# Side-chain replacements in a nanobody against pyridoxamine 5-phosphate oxidase

The target is pyridoxamine 5-phosphate oxidase from Microbacteriaceae: MNAAIRAASPDTSVLTGPDCWELLRGADLARLAVVTPDGADILPVNYVVDAETLVFRTAPGQKLRELTAEPRVALEVDGVMGSMRWSVVVRGVAHRLDRDDEIEASGVLALVPANPAPKHNFVRVEPGRVSGRRFPTQR

The starting nanobody, numbered sequentially along its chain: DVQLVESGGGLVQPGGSLRLSCAASESNSSKYIKAWYRQGPGEQRELVAVISSSGKGYYADSVKGRFTISRDNAKNMVYLLMSNLRPEDTAVYYCNRFDGEPWGQGTQVTVSS

Structure prediction before any mutation:
């Protein structure tokens, strides 16, 4: 949805990179898109922003194995600000954080108290492409 | 194999306090994120508190404000100070590296009048 579509939807605007990251830092829920042997899958994840990366937790098992096998992912985050809706998509490469110093430095431990499960894995998404749009909330 | 030895459990009345200890014998223990977990009768094990290598604590909502996790890196010790104990805190308490295995024997805490 860009300049050509703007003629049909004149209030839509493209967000700058810095605007995207500011919106990402102000939110806490993403939709993670992954590629699995059975096709695409999408799931909600809580995340933190560390510099210009996103870090989230996942349970051990199949989901972590799928990310290891195909690390190219996308995350979508959206929200409402006044009369405007926004959406940011981060396309990037996921990798597991293995070292405790990486985990601590990322800030992701703040997500742990909300989930008392005994096992956690932490995944960082290194962005390759970040894009965002802002548009009116009404039809 | 990492050996973690929990101690300090016991029987206390509601409102009482206990301090649990966790002794770790692994090399570089001070570099690891550590955690306390608990498992009540018929329940799944749950995370209680986490401590970073630098000593910052994070707490489950059910214990926030009542429990304090701490560590002494020189002694390779991790502690859980439990205050204002309630019957629902009754459980076997385990110490481990964050997401670590295997589990030790744990230490029983029983809160009963």
């Amino acid at each position: 949805m860009n300049a050509a579509i703007r003629a049909a939807s004149p209030d839509t605007s493209v967000l700058t990179g810095p605007d995207c990251w500011e919106l990402l830092r102000g939110a806490d829920l993403a939709r993670l898109a992954v590629v699995t042997p059975d096709g695409a899958d999408i799931l909600p994840v809580n995340y933190v922003v560390d510099a210009e990366t996103l870090v989230f937790r996942t349970a051990p098992g199949q989901k972590l194995r799928e990310l290891t096998a195909e690390p190219r992912v996308a995350l979508e985050v959206d929200g409402v600000m006044g009369s405007m809706r926004w959406s940011v998509v981060v396309r990037g490469v996921a990798h597991r954080l293995d070292r405790d110093d990486e985990i601590e430095a990322s800030g992701v431990l703040a997500l742990v108290p909300a989930n008392p499960a005994p096992k956690h894995n932490f995944v960082r998404v290194e962005p390759g492409r970040v894009s965002g749009r802002r548009f009116p909330t009404q039809r | 194999d990492v050996q973690l030895v929990e101690s300090g459990g016991g029987l206390v009345q509601p409102g009482g306090s206990l301090r649990l200890s966790c002794a770790a014998s692994e090399s570089n223990s001070s570099k690891y994120i550590k955690a306390w977990y608990r498992q009540g009768p018929g329940e799944q094990r749950e995370l209680v508190a986490v401590i970073s290598s630098s000593g910052k604590g994070y707490y489950a909502d059910s214990v926030k404000g009542r429990f304090t996790i701490s560590r002494d890196n020189a002694k390779n010790m991790v502690y859980l100070l439990m205050s204002n104990l309630r019957p629902e805190d009754t459980a076997v308490y385990y110490c481990n590296r964050f997401d670590g295995e295997p589990w030790g024997q744990g230490t029983q805490v029983t809160v009963s009048s």

All structures here, and all judgements of whether binding rises, falls or holds, are computed rather than measured.

## S52N

In CDR2 of the starting nanobody, Ser52 rests against the target's Glu104. What happens with asparagine there?

Prediction: A large loss, with no reliable binding pose. The longer amide may crowd the target helix carrying Glu104. The starting design remains the current lead.

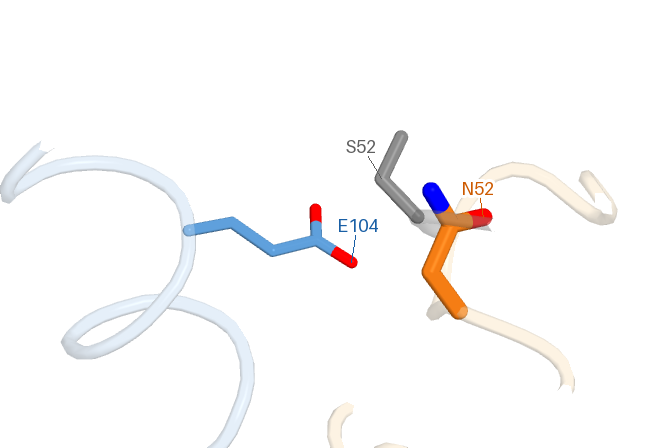
S52N beside target Glu104, with the old side chain gray, the new one orange and target residues blue. Each close-up shows one of several predicted models, with close polar atoms joined by dashes; the description keeps to bonds found in a majority of the models.

## Y58W

The binder's Tyr58, also in CDR2, lies against target Leu109 and Ala110. How does tryptophan compare?

Prediction: This variant is expected to be a weaker binder and is dropped. Its placement is uncertain, but the double ring may fit this patch less well than tyrosine's single one.

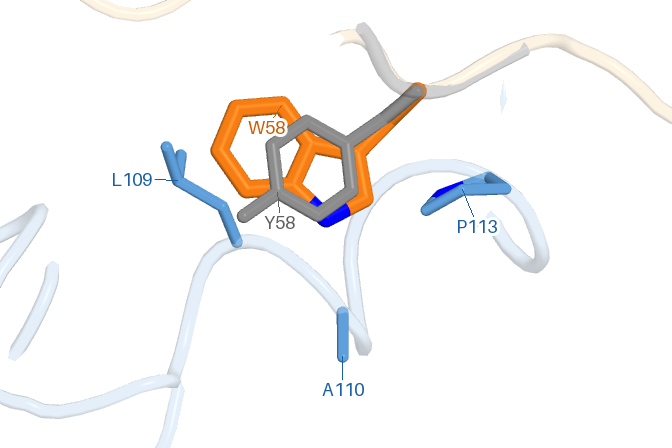
Y58W laid onto the earlier design's pose, near target Leu109, Ala110 and Pro113.

## S53T+F98S

The binder's Ser53 hydrogen-bonds to target Glu104 through backbone and side chain, while Phe98 in CDR3 contacts target Leu109, Val112, His120 and Phe122. What do threonine and serine do in their places?

Prediction: The modelled interaction gets weaker, and neither replacement is kept. No dependable pose emerges. Removing a ring from a largely hydrophobic patch is a plausible cause, though Thr53 could also contribute.

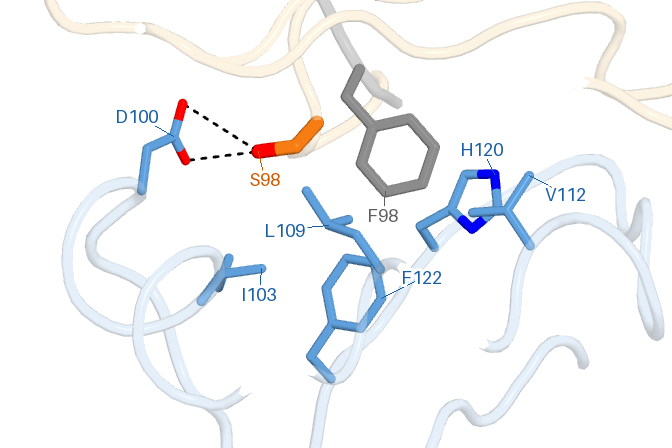
F98S with nearby target residues, including Leu109, Val112, His120 and Phe122.

## S53Y

What if tyrosine takes over from the binder's Ser53, the hydrogen-bond partner of target Glu104?

Prediction: Predicted affinity is much lower, so the current lead stands. The complex cannot be modelled with confidence; a broad, rigid ring may be hard to accommodate against the helix.

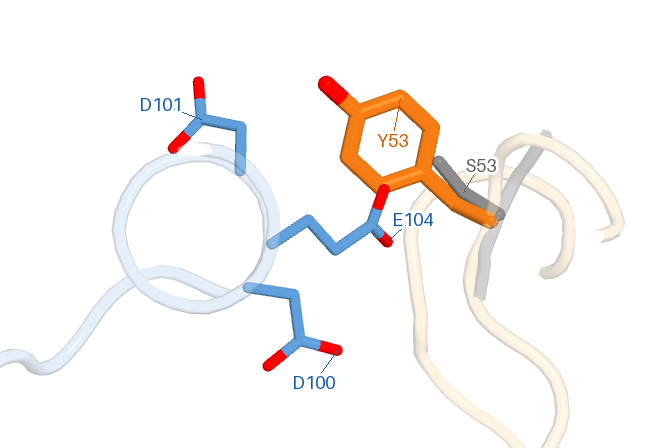
S53Y laid onto the earlier design's pose, near target Asp100, Asp101 and Glu104.

## S52G

Glycine removes the side chain of the binder's Ser52, which sits against target Glu104. How does the interface respond?

Prediction: A gain, making this the current lead. Gly52 hardly contacts Glu104, and the binder's Ile33 stops packing against it. However, the binder's Ser54 now hydrogen-bonds to Glu104 through backbone and side chain, and its Val50 meets target Leu109. The extra room or flexibility probably lets CDR2 settle more snugly.

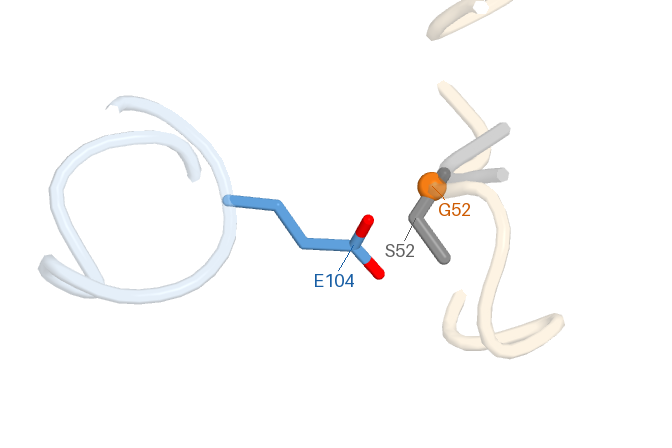
S52G beside target Glu104.

## K31R

Lys31 in the binder's CDR1 only grazes target Asp100. Does arginine make a difference?

Prediction: The replacement is tolerated, with binding about level, and is not adopted. Arg31 is equally peripheral, apparently too distant for either positive side chain to form a steady salt bridge.

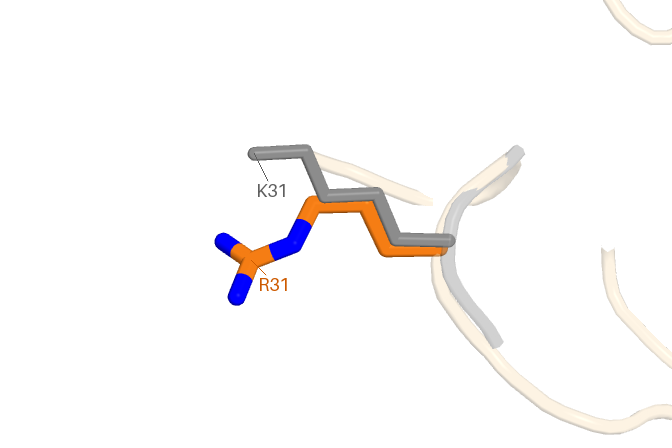
K31R, with no target residue close enough to be drawn.

## Y58M

How does methionine fare in place of the binder's Tyr58, which covers target Leu109 and Ala110?

Prediction: It is severely damaging and is discarded. No convincing pose remains, suggesting that a flexible hydrophobic chain cannot stand in for tyrosine's flat surface.

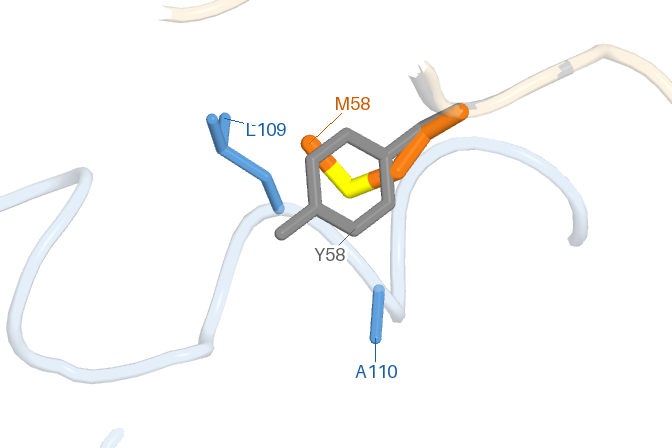
Y58M laid onto the earlier design's pose, near target Leu109 and Ala110.

## S53M

The binder's Ser53 still makes backbone and side-chain hydrogen bonds to target Glu104. What does methionine do here?

Prediction: The variant is expected to be a stronger binder and becomes the current lead. Met53 gives up the side-chain bond, keeps the backbone one and lies along target Asp100 and Asp101. A slender, flexible chain can probably follow this surface where tyrosine's ring cannot, while the binder's Ser54 still offers Glu104 a hydroxyl.

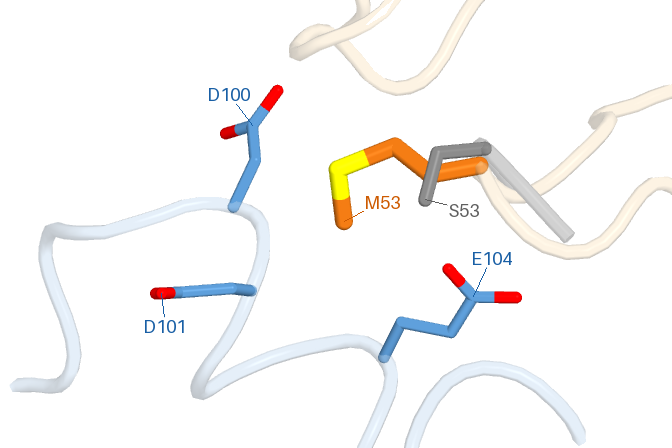
S53M near target Asp100, Asp101 and Glu104.

## Y58S

In the current lead, Tyr58 touches target Pro113 as well as Leu109 and Ala110. What follows from exchanging it for serine?

Prediction: A steep loss, so tyrosine stays. The binder has no well-defined pose. Serine retains a hydroxyl, but presumably falls far short of covering these nonpolar residues.

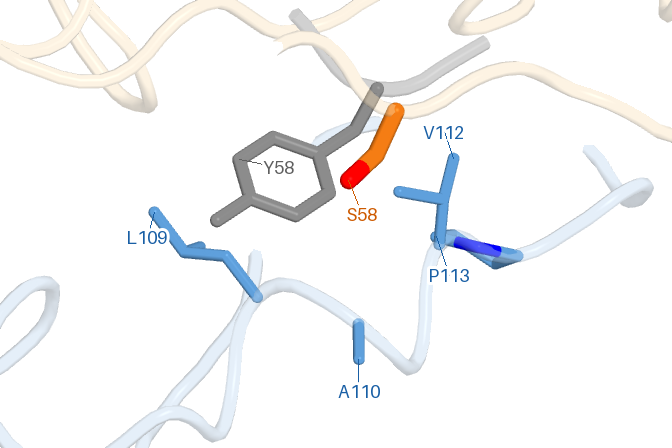
Y58S near target Leu109, Ala110, Val112 and Pro113.

## D99Y+E101D

In the current lead's CDR3, Asp99 brushes target Arg96 and Lys119, and Glu101 forms a salt bridge with Lys119. How do tyrosine and aspartate perform, respectively?

Prediction: Predicted affinity is essentially unchanged, and the pair is set aside. Tyr99 contacts target Ile103 and Phe122 and hydrogen-bonds to the His120 backbone, but the binder's shorter Asp101 scarcely reaches Lys119. The new contacts and the lost salt bridge may cancel out.

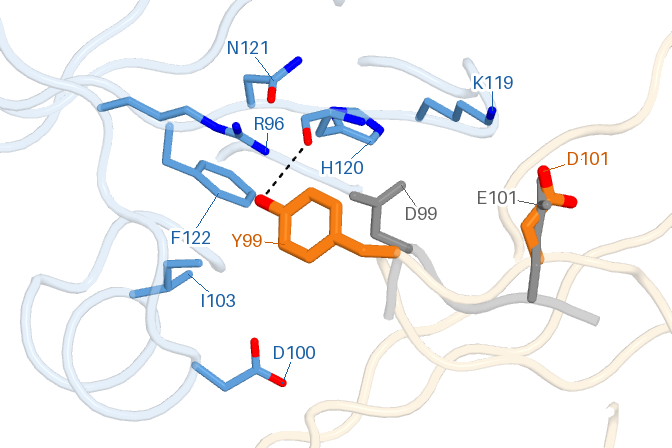
D99Y+E101D with nearby target residues, including Ile103, Lys119, His120 and Phe122.

## D99N

The binder's Asp99 has only glancing contact with target Arg96 and Lys119. What is the effect of its neutral counterpart, asparagine?

Prediction: The modelled interaction gets stronger, giving a new current lead. Asn99 hydrogen-bonds through its own backbone to target Lys119 and also bonds to the backbone of target His120. Unlike a carboxylate, an amide can both donate and accept hydrogen bonds, which likely suits this exposed main chain.

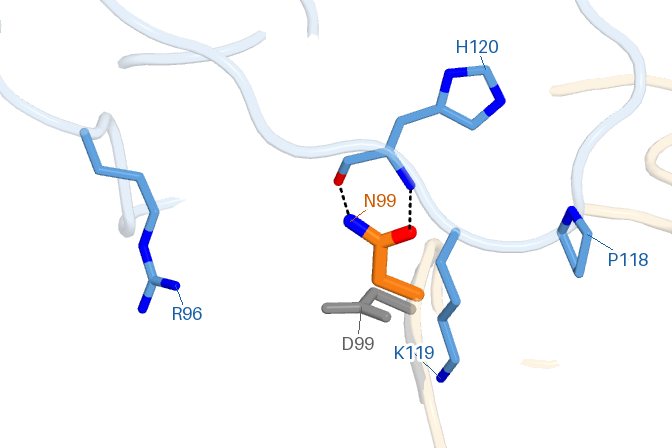
D99N near target Arg96, Pro118, Lys119 and His120.

## Y32H

Tyr32 in the binder's CDR1 makes marginal contact with target Asp100. What changes with histidine?

Prediction: Binding holds roughly steady, and the current lead is retained. His32 is just as loosely engaged, so neither ring seems to contribute much.

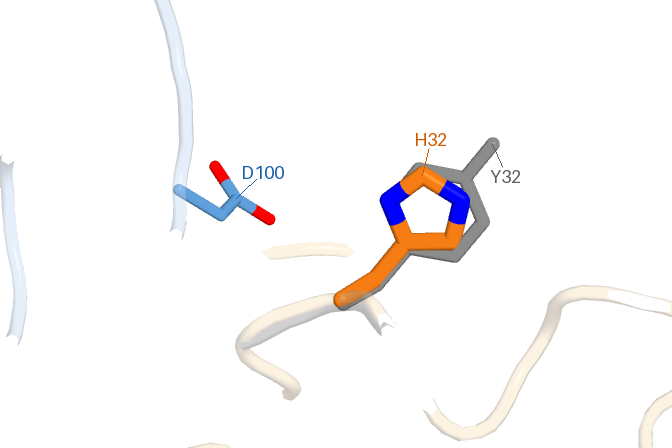
Y32H near target Asp100.

## Y32I+Y58V

The binder's Tyr32 skims target Asp100, while Tyr58 spans target Leu109, Ala110 and Pro113. What if they become isoleucine and valine?

Prediction: The combination is damaging and is not carried forward. Ile32 remains peripheral, and Val58 keeps Leu109 and Pro113 but loses Ala110. A salt bridge does appear between binder Arg97 and target Asp100. Reduced coverage at position 58 would fit the earlier variants, although the two replacements are not separated here.

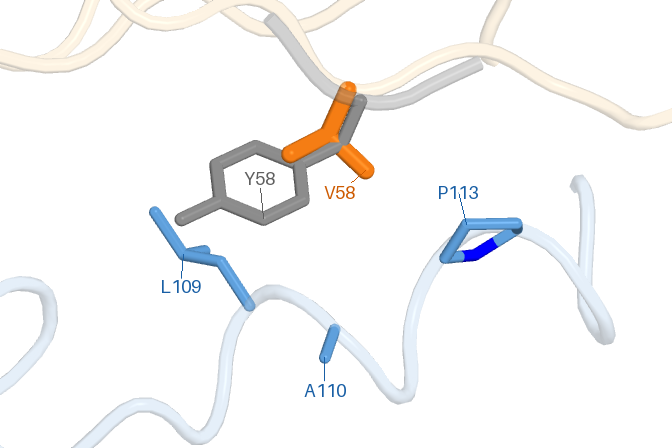
Y58V near target Leu109, Ala110 and Pro113.

## Y32H+G100S

The binder's Tyr32 lightly touches target Asp100, and its Gly100 in CDR3 lightly touches target Lys119. How do histidine and serine work together in these places?

Prediction: There is no clear gain or loss, and the current lead stays. His32 remains marginal, and Ser100 has no consistent target contact. Binder Arg97 pairs with target Asp100 while binder Asn99 loses its backbone bond to Lys119, possibly an even trade.

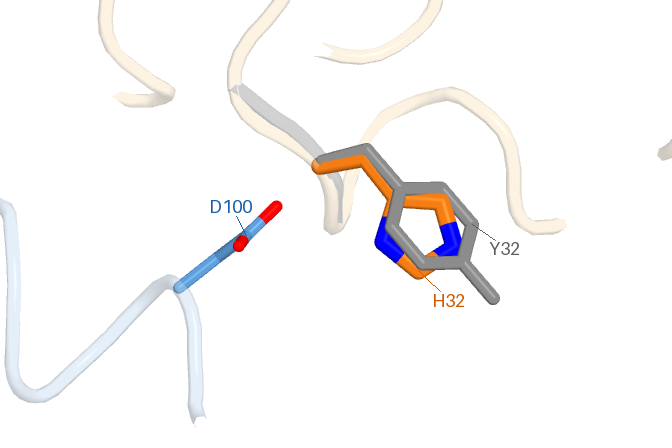
Y32H, from the paired variant, near target Asp100.

## G52H

The current lead's Gly52 is only just in contact with target Glu104. What does histidine bring?

Prediction: The variant is expected to be a far weaker binder and is rejected. It yields no trustworthy pose. Taken with the asparagine, serine and glycine results, this suggests there is very little room here.

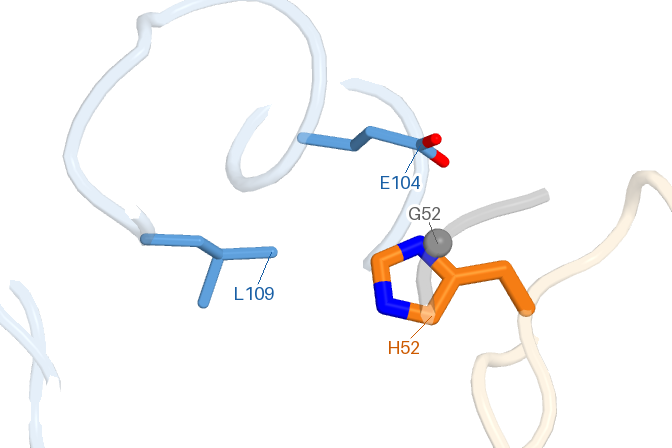
G52H near target Glu104 and Leu109.

## Y59L+G100S

The binder's Tyr59 in CDR2 grazes target Pro113, as its Gly100 does target Lys119. What comes of leucine and serine at these positions?

Prediction: Predicted affinity is higher, and both replacements enter the current lead. Neither new residue does more than brush the target. Elsewhere, the binder's framework Asp61 gains a backbone-to-backbone hydrogen bond with target Pro113, and its Arg97 pairs with target Asp100. Binder Met53 loses some packing against Glu104. The benefit appears indirect and cannot be assigned to either replacement alone.

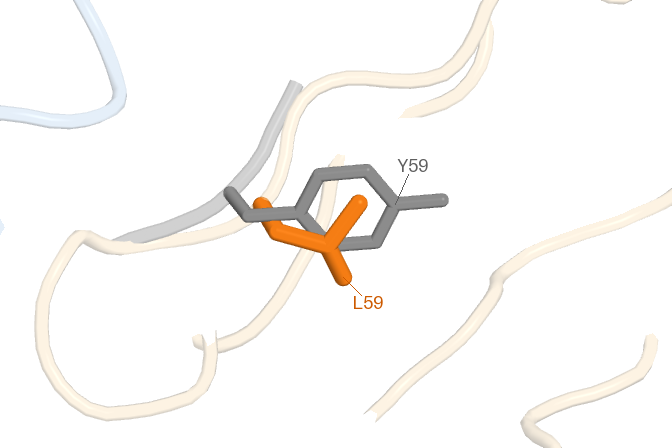
Y59L, with no target residue close enough to be drawn.

## The resulting design

The best design overall carries S52G+S53M+Y59L+D99N+G100S. It has a confidently modelled interface and a large predicted gain over the start.

Its sequence: DVQLVESGGGLVQPGGSLRLSCAASESNSSKYIKAWYRQGPGEQRELVAVIGMSGKGYLADSVKGRFTISRDNAKNMVYLLMSNLRPEDTAVYYCNRFNSEPWGQGTQVTVSS

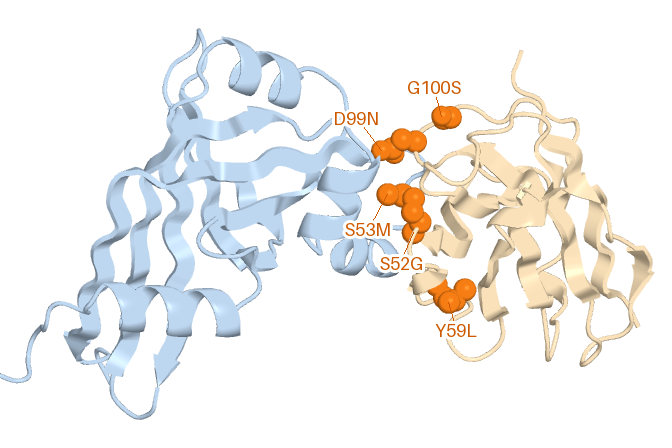
The final complex, with the target pale blue, the binder pale orange and side chains that differ from the start as orange spheres.

## What does this target want from a binder?

The predictions favor hydrophobic cover around target Leu109, supplied by the binder's Ile33, Val50, Tyr58 and Phe98. Tyrosine is preferred at 58, where every alternative tried comes with a predicted loss. Phe98 also reaches target His120 and Phe122 and looks worth keeping, though it is only replaced as part of a pair.

Along the target helix bearing Asp100 and Glu104, the models favor glycine at binder position 52, flexible methionine at 53 and a hydrogen-bonding serine at 54. Asparagine or histidine at 52 and tyrosine at 53 are best avoided.

At target Lys119 and His120, they favor a neutral amide at binder position 99, with Glu101 retaining its salt bridge to Lys119. The binder's framework Tyr37 and Leu47 hold target Pro118 and Pro116, respectively, and are untested.

The replacements tried at binder positions 31 and 32 offer no predicted benefit, while Leu59 and Ser100 are favored as a pair. The salt bridge from binder Arg97 to target Asp100 also appears in variants with no predicted gain, so that contact alone does not signal a better design.